A binder to this site on Cas2, a CRISPR-associated endoribonuclease from Cyanophyceae, faces a mixed chemical problem: exposed strand backbone, hydrophobic side chains and a helix rich in positive charge all lie close together.

The target sequence is: MLLYVVAYDIPCNKRRKKVSDLLEGYGQRVQYSVFECQLTTDQYNELRKRLKKQVKLAEDLPTRWGN

The starting antibody Fv is: VH: QVQLPESGPRLVKPSETLSLTCSVSGEGSSISNHPWTWIRQHPGKGLEWIGNIDDDEDTYYSPSLKTRLTISIDTSKNQFYLRLNSATAADTAVYYCARLNYVLGIIIAPNGLIDVWGQGTTVTVSS VL: DIVMTQSPLSLPVTPGEPASISCRSSQSVQSSNGVIFLDWYLQKPGQSPQLLIYLASRRASGVPDRFSGSGSGTYFTLKISRVEAEDVGVYYCMQSLQLPPTFGQGTKVEIK

Here is the predicted structure of the unmutated complex.
Amino acid sequence: MLLYVVAYDIPCNKRRKKVSDLLEGYGQRVQYSVFECQLTTDQYNELRKRLKKQVKLAEDLPTRWGN
Amino acid sequence: QVQLPESGPRLVKPSETLSLTCSVSGEGSSISNHPWTWIRQHPGKGLEWIGNIDDDEDTYYSPSLKTRLTISIDTSKNQFYLRLNSATAADTAVYYCARLNYVLGIIIAPNGLIDVWGQGTTVTVSS
Amino acid sequence: DIVMTQSPLSLPVTPGEPASISCRSSQSVQSSNGVIFLDWYLQKPGQSPQLLIYLASRRASGVPDRFSGSGSGTYFTLKISRVEAEDVGVYYCMQSLQLPPTFGQGTKVEIK
Repeated sequence: MLLYVVAYDIPCNKRRKKVSDLLEGYGQRVQYSVFECQLTTDQYNELRKRLKKQVKLAEDLPTRWGN
Repeated sequence: QVQLPESGPRLVKPSETLSLTCSVSGEGSSISNHPWTWIRQHPGKGLEWIGNIDDDEDTYYSPSLKTRLTISIDTSKNQFYLRLNSATAADTAVYYCARLNYVLGIIIAPNGLIDVWGQGTTVTVSS
Repeated sequence: DIVMTQSPLSLPVTPGEPASISCRSSQSVQSSNGVIFLDWYLQKPGQSPQLLIYLASRRASGVPDRFSGSGSGTYFTLKISRVEAEDVGVYYCMQSLQLPPTFGQGTKVEIK
């Protein structure tokens, strides 16, 4: 297991809440937009893919999240 | 102990294509668990980001290089690649491949943005 | 692009003494939610860069506690409380708030 620090910059309140609710299942909030997560490699891969899915579902966000 | 050896020709003629391979080994055999990046270091100058690729092949390129740049990945070979067309002397640099620790648009930083670097390969663009 | 400017560019040091390097950004690298996307790297002679500090103040795994980072907004500092011979090399700050991520020009630390 390793400690992962997840930091995000999501302006939209609704989308930010979805990301923070997802992260609550993996670790502890340590700042408003920062979580600490103790994860196995498999849990890290799962979390990364789930977070990516949340970002892709937010196609109306500014381009700095992608293309 | 992840290792990221860069390989490819060390001398490239002007107008030709600069091509490099990053081979990922060690800590698990799968390249598909992280996004990856290329970074270069010019002689006597600092570091310059080139571009990123993630495991579903989405790419993000430096605007100054975008028109000449292709980054690709082959998960079956555990490798990712840099191609920079129309090389000039300004492309002479040490080229590093490196591992990223963030999800698209959300930065996951277990050890920062760029946590593992290759050893670097020098590419000279000269006639 | 966010321009990162380091000072000093060259820093001769005596082992056992403190060292301090500053980094200034052309615009804030702190998000509206207070997260600071500012990292520090060390490139030792003949080696590739290695991560020292991320999110302005968090030490990477295996980095000694003599390294500390601080700052906010547009001004950041890396401090080494007691320089050791193994700390020589070129130190870079980098912002990752906006694409493209950009590096400072580097600070060369060497033994006097």

Every structure here, and every gain, loss or tie, is a computational estimate rather than a measurement. Numbering is sequential along each chain. Antibody residues carry VH or VL; unprefixed residues are the target's.

Initially, VH CDR-H3 pairs its backbone with the strand at Val5 and Ala7, acidic VH CDR-H2 faces Arg48, Lys52 and Lys56, and VL covers the neighboring sheet. Each candidate is compared with the working design, the best so far.

## Candidate 1

Should we prioritize VH asparagine 33 to histidine, leucine 104 to glycine and asparagine 111 to leucine? Not particularly; predicted binding is about unchanged. VH His33 adds a hydrogen bond to Asn45, while VH Gly104 gives up packing against Val55 and Lys56, perhaps a balanced trade. Neither residue at VH 111 makes steady contact.

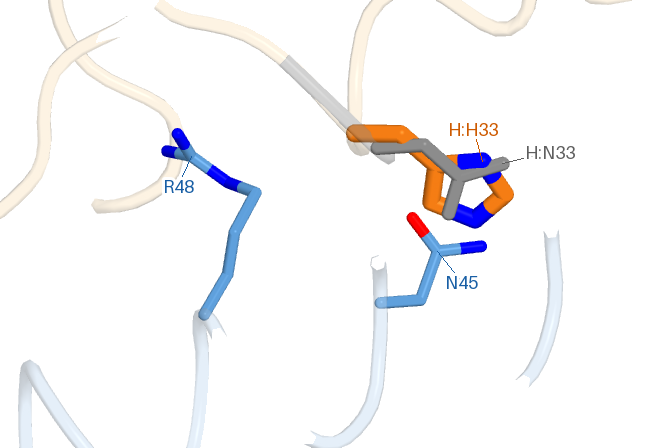
VH asparagine 33 to histidine near Asn45 and Arg48, with the old side chain gray, the new orange and target residues blue. In every panel, a dashed line is a polar contact in that particular model; the text counts only contacts that most of the models share.

## Candidate 2

How do VH aspartate 58 to asparagine and valine 103 to threonine look? Unremarkable, with modelled binding about level. The salt bridge from VH 58 to Lys56 disappears, and the more polar VH Thr103 only grazes Arg48, Leu51 and Lys52. A new backbone hydrogen bond between VH Gly105 and Asp9 may help compensate.

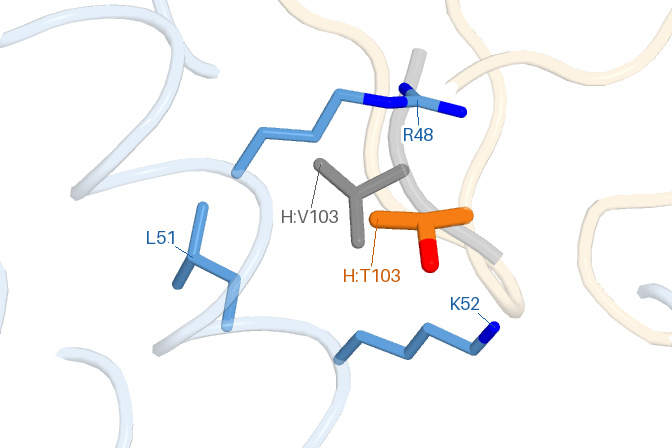
VH valine 103 to threonine beside Arg48, Leu51 and Lys52.

## Candidate 3

Does binding rise after VL leucine 55 to threonine? No, it is predicted to fall. The leucine rests against Ala7, which a shorter, polar side chain may cover poorly. The mutant cannot be placed reliably, so that explanation is tentative.

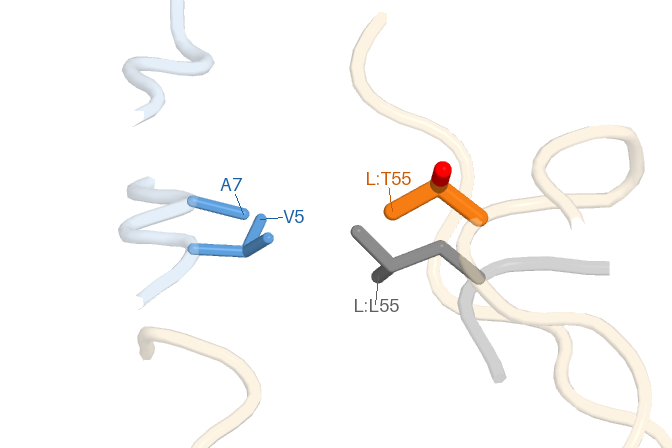
VL leucine 55 to threonine near Val5 and Ala7.

## Candidate 4

With VL serine 32 to histidine and tyrosine 54 to threonine, is binding expected to hold, grow or shrink? It is likely to hold. VL 32 skims Asp9 either way. VL 54, a framework position, loses its contact with Val5, suggesting that its ring is dispensable here.

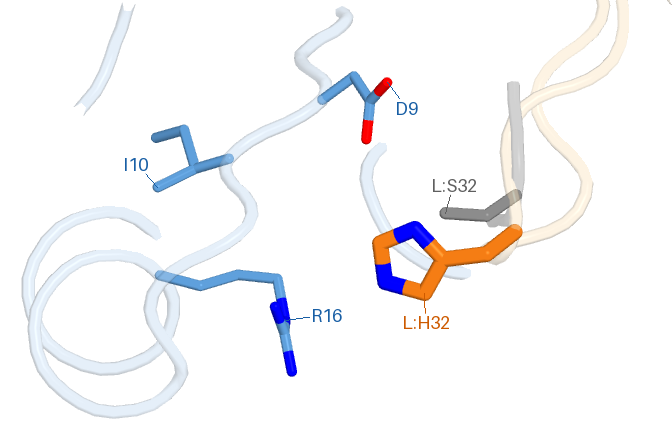
VL serine 32 to histidine near Asp9, Ile10 and Arg16.

## Candidate 5

Should VH aspartate 58 to lysine with VL arginine 58 to proline be avoided? Yes, computed binding drops. VH 58 loses its salt bridge to Lys56, and VL 58 loses both Val5 and its salt bridge to Glu36. Since asparagine was tolerated at VH 58, charge reversal or the missing arginine may be responsible.

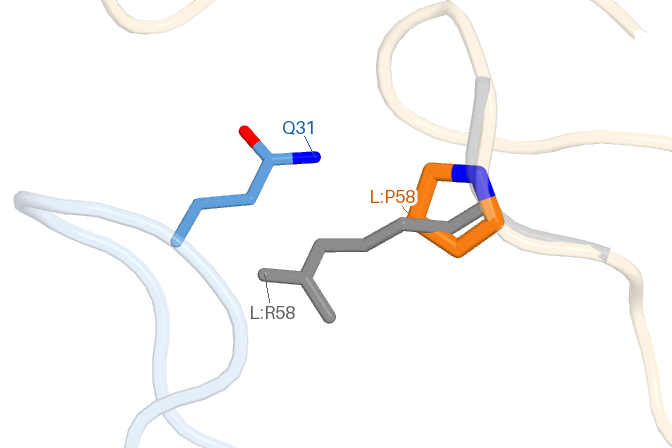
VL arginine 58 to proline near Gln31, with the old binder laid onto the new pose.

## Candidate 6

After VH isoleucine 107 to leucine, does binding go down? No, it is predicted to go up greatly. The backbone hydrogen bond to Ala7 remains, and the side chain now nestles against Ala7 too. Leucine branches one carbon farther from the backbone, which apparently fits this strand better. VH Asn33 and VH Tyr102 also gain backbone hydrogen bonds to Tyr44 and Arg48, respectively. This becomes the working design.

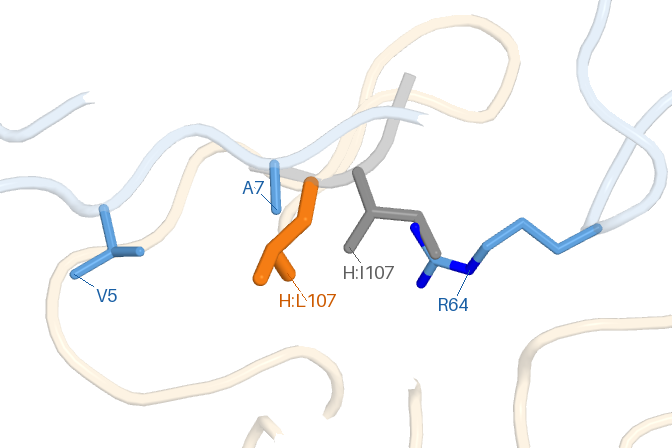
VH isoleucine 107 to leucine beside Val5, Ala7 and Arg64.

## Candidate 7

Do VL glycine 34 to serine and phenylalanine 37 to valine deserve priority? No, predicted binding falls sharply. VL Gly34 only brushed Gln31, but VL Phe37 lay against Ala7, Tyr8 and Arg64. Neither replacement holds a steady contact, and the missing ring is the likelier cause.

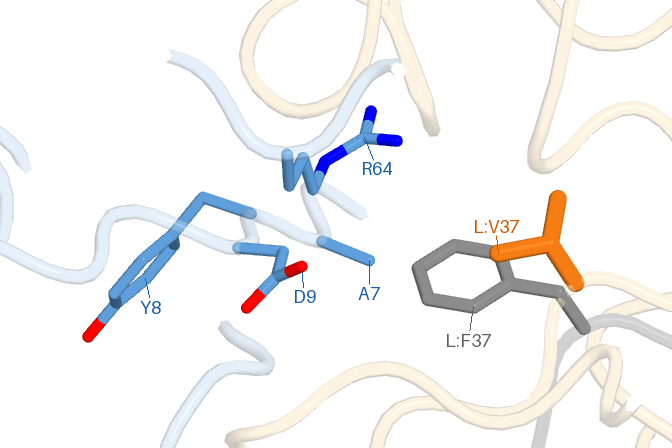
VL phenylalanine 37 to valine near Ala7, Tyr8, Asp9 and Arg64.

## Candidate 8

What is the outlook for VL tyrosine 54 to lysine, arginine 58 to threonine and leucine 97 to threonine? Poor; modelled binding deteriorates badly. The mutations remove side chains that met Val5 and Glu36, and one that grazed Asp9 and Arg64. No dependable pose emerges, leaving the cause uncertain.

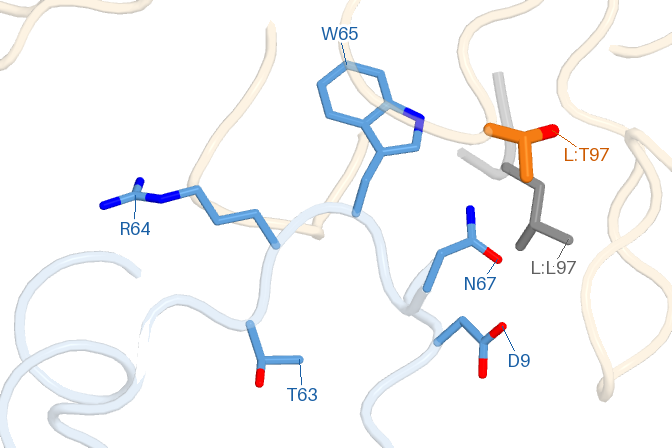
VL leucine 97 to threonine near Asp9, Arg64 and Trp65.

## Candidate 9

Does binding rise after VH leucine 107 to phenylalanine and VL tyrosine 54 to phenylalanine? No, the estimate falls steeply. VH Phe107 keeps its Ala7 contacts and reaches Val5, which VL Phe54 still touches. VH Asn33 loses its bond to Tyr44, but the contacts hardly explain so large a decline. Crowding at VH 107 is one possibility.

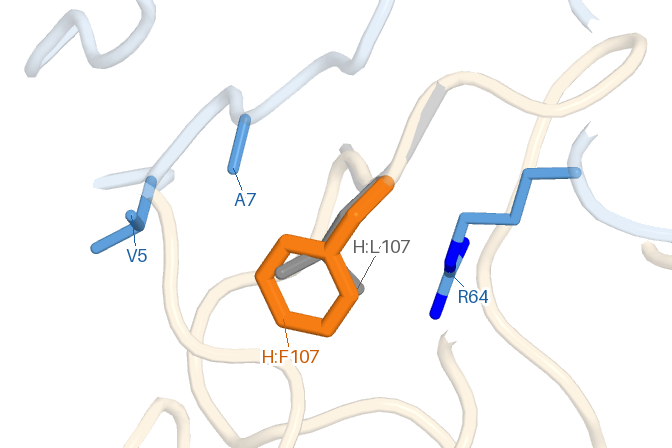
VH leucine 107 to phenylalanine beside Val5, Ala7 and Arg64.

## Candidate 10

Would VL arginine 58 to phenylalanine, glutamine 98 to tryptophan and proline 101 to glutamine keep, gain or lose binding? They are expected to lose a great deal. VL 58 trades Val5 and the Glu36 salt bridge for Val30 and Gln31. VL Trp98 settles against Arg64, but VL 101 leaves Trp65. The pose also shifts, so no mutation can be blamed alone.

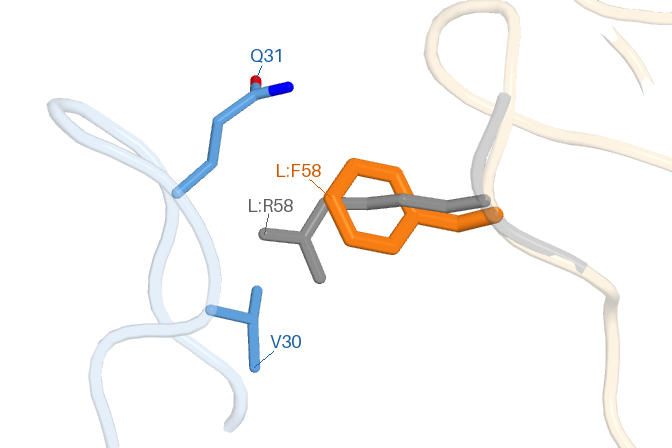
VL arginine 58 to phenylalanine near Val30 and Gln31, with the old binder laid onto the new pose.

## Candidate 11

Should VH valine 103 to tryptophan be avoided? Yes, predicted binding drops heavily. Valine fits against Leu51 and Lys52; tryptophan leaves Leu51 and lies along Arg48 and Lys52, while VH Tyr102 loses its bond to Arg48. Valine-sized threonine was tolerated, so bulk is probably the trouble.

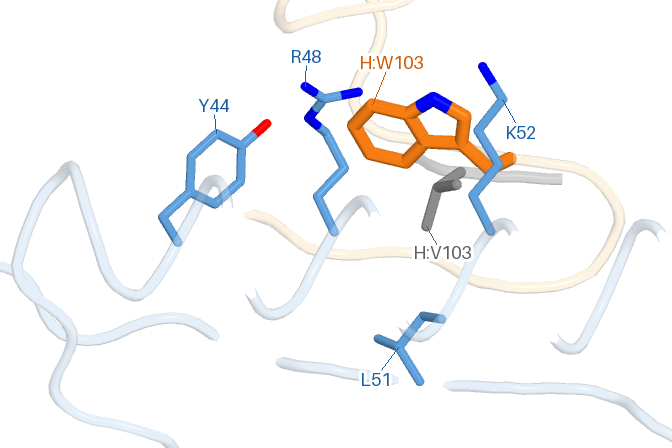
VH valine 103 to tryptophan among Tyr44, Arg48, Leu51 and Lys52.

## Candidate 12

After VL serine 32 to glutamine and tyrosine 54 to histidine, does binding go down? No, it stays roughly level in the prediction. VL Gln32 reaches Pro11 and VL His54 retains Val5, although VL Leu55 and VL Arg58 lose some packing. Both mutated positions again appear tolerant.

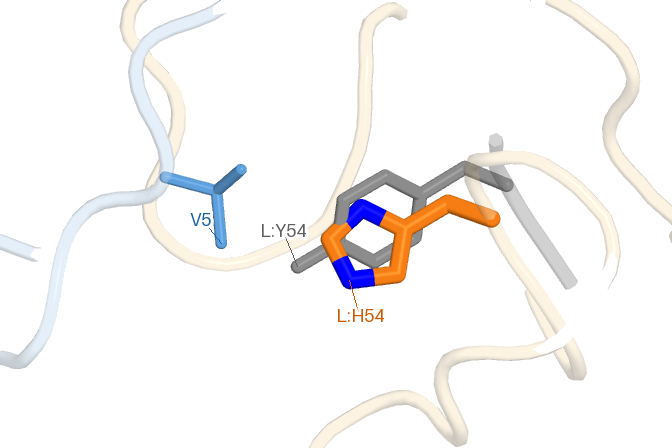
VL tyrosine 54 to histidine beside Val5.

## Candidate 13

Should we prioritize VH tyrosine 102 to glycine, VH isoleucine 108 to tyrosine and VL phenylalanine 37 to tryptophan? No, computed binding is far weaker. VH 102 loses Arg48 and Trp65, VH 108 swaps Val6 and Leu47 for Arg48 and Leu51, and VL 37 loses Arg64. The larger rings may fit poorly, but their effects cannot be separated from the glycine's.

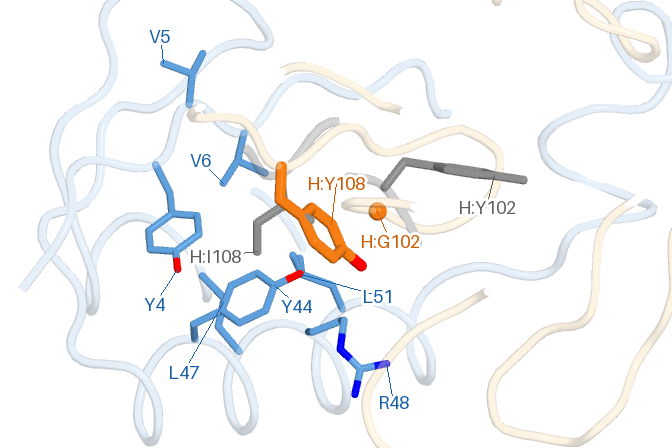
VH isoleucine 108 to tyrosine and tyrosine 102 to glycine near Val6, Tyr44, Leu47 and Arg48.

## Candidate 14

How does VH glycine 105 to arginine look? Poor, with a large predicted loss. Glycine's backbone hydrogen-bonds to Arg64, whereas arginine brings a like charge close to it, and the pose shifts. Repulsion and added bulk plausibly both contribute.

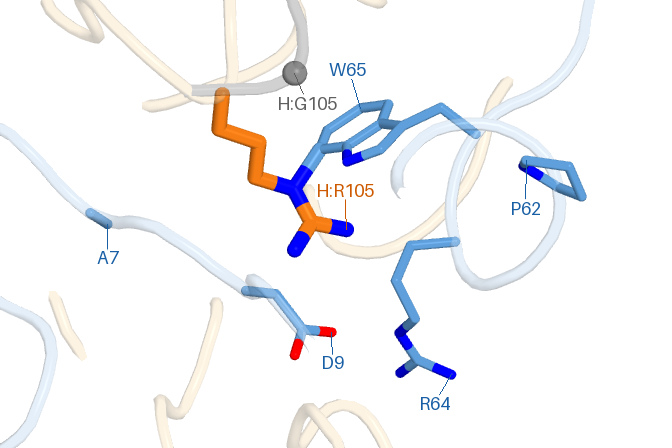
VH glycine 105 to arginine near Asp9, Arg64 and Trp65.

## Candidate 15

Does binding rise after VL phenylalanine 37 to leucine? No, modelled binding falls a long way. Leucine keeps no steady hold on Ala7, Tyr8 or Arg64. This lone mutation suggests that hydrophobicity is insufficient and that the phenyl ring's shape matters, consistent with the valine and tryptophan candidates.

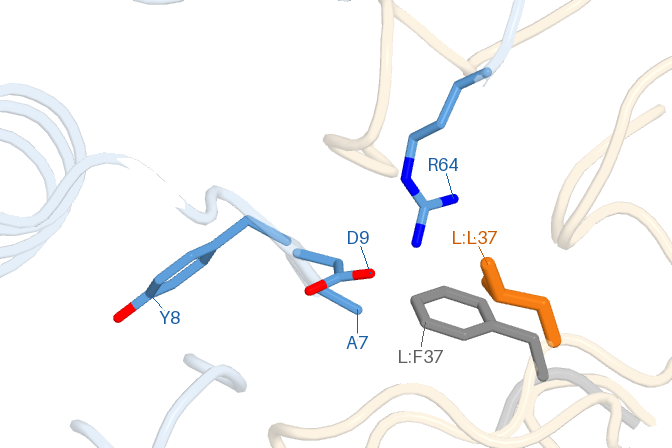
VL phenylalanine 37 to leucine near Ala7, Tyr8, Asp9 and Arg64.

## Candidate 16

Would VH aspartate 56 to glutamate, tyrosine 102 to aspartate and leucine 104 to glycine keep, gain or lose binding? They are predicted to gain it. VH Glu56 bridges to Lys56 as well as Lys52, and VH Asp54 gains a salt bridge to Lys52. VH Asp102 gives up the Arg48 bond and sits loosely by Arg64 and Trp65, while VH Gly104 sheds packing against Lys52 and Val55. Extra negative charge may suit this basic surface, though no mutation is isolated. All three enter the working design.

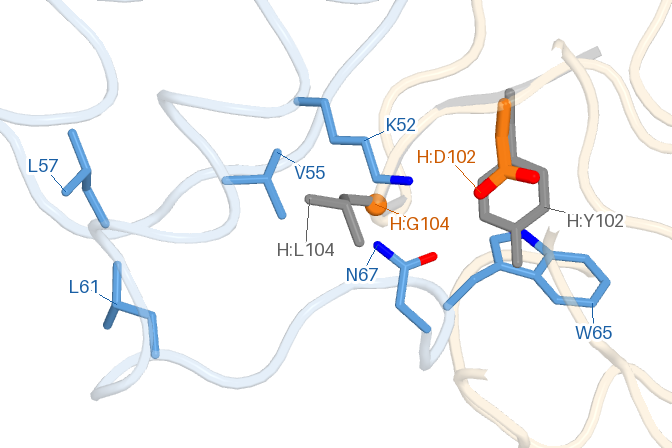
VH leucine 104 to glycine and tyrosine 102 to aspartate near Lys52, Val55 and Trp65.

## Candidate 17

Should VH proline 35 to serine with glutamate 56 to aspartate be avoided? No, the pair boosts predicted binding. Where proline only brushed Arg48, serine hydrogen-bonds to it, and neighboring VH His34 adds a backbone bond to Arg48. Restoring VH Asp56 preserves the salt bridges to Lys52 and Lys56. Serine is thus the likelier contributor, though untested alone. Both mutations are carried forward.

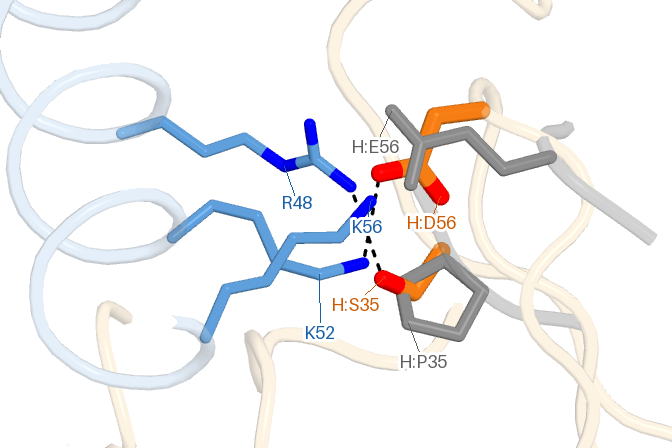
VH glutamate 56 to aspartate and proline 35 to serine beside Arg48, Lys52 and Lys56.

## What the predictions favor

Candidate 17 is the best overall, with a confidently modelled interface and far better predicted binding than the start. It retains VH proline 35 to serine, tyrosine 102 to aspartate, leucine 104 to glycine and isoleucine 107 to leucine.

Its sequence is: VH: QVQLPESGPRLVKPSETLSLTCSVSGEGSSISNHSWTWIRQHPGKGLEWIGNIDDDEDTYYSPSLKTRLTISIDTSKNQFYLRLNSATAADTAVYYCARLNDVGGILIAPNGLIDVWGQGTTVTVSS VL: DIVMTQSPLSLPVTPGEPASISCRSSQSVQSSNGVIFLDWYLQKPGQSPQLLIYLASRRASGVPDRFSGSGSGTYFTLKISRVEAEDVGVYYCMQSLQLPPTFGQGTKVEIK

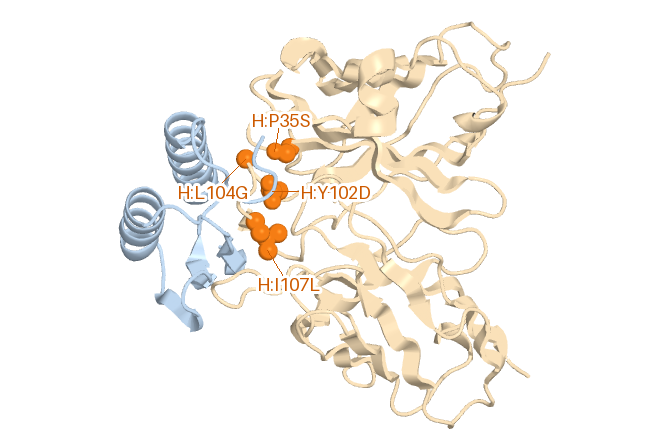
The whole final complex, with the target pale blue, the binder pale orange and side chains that differ from the start as orange spheres.

At the strand, the predictions favor backbone pairing through VH 107 and VH 109, with leucine at VH 107, phenylalanine at VL 37 and leucine at VL 55 around Ala7. Aliphatic VH Val103, VH Ile106 and VH Ile108 cover the adjoining hydrophobic surface.

The basic helix suits acids at VH 54, 55, 56 and 58, and a small hydrogen-bonding residue at VH 35. Near Thr63 and Arg64, the favored design has backbone hydrogen bonds from glycines at VH 104 and 105, and VH Asp102 now forms a salt bridge with Arg64. VL Arg58, opposite Glu36, seems worth keeping, although it was never changed alone. VL 32 and VL 54 accept some variation.

The predictions argue against positive charge at VH 105, tryptophan at VH 103, replacing VL Phe37 and, less certainly, large rings at VH 107 or VH 108.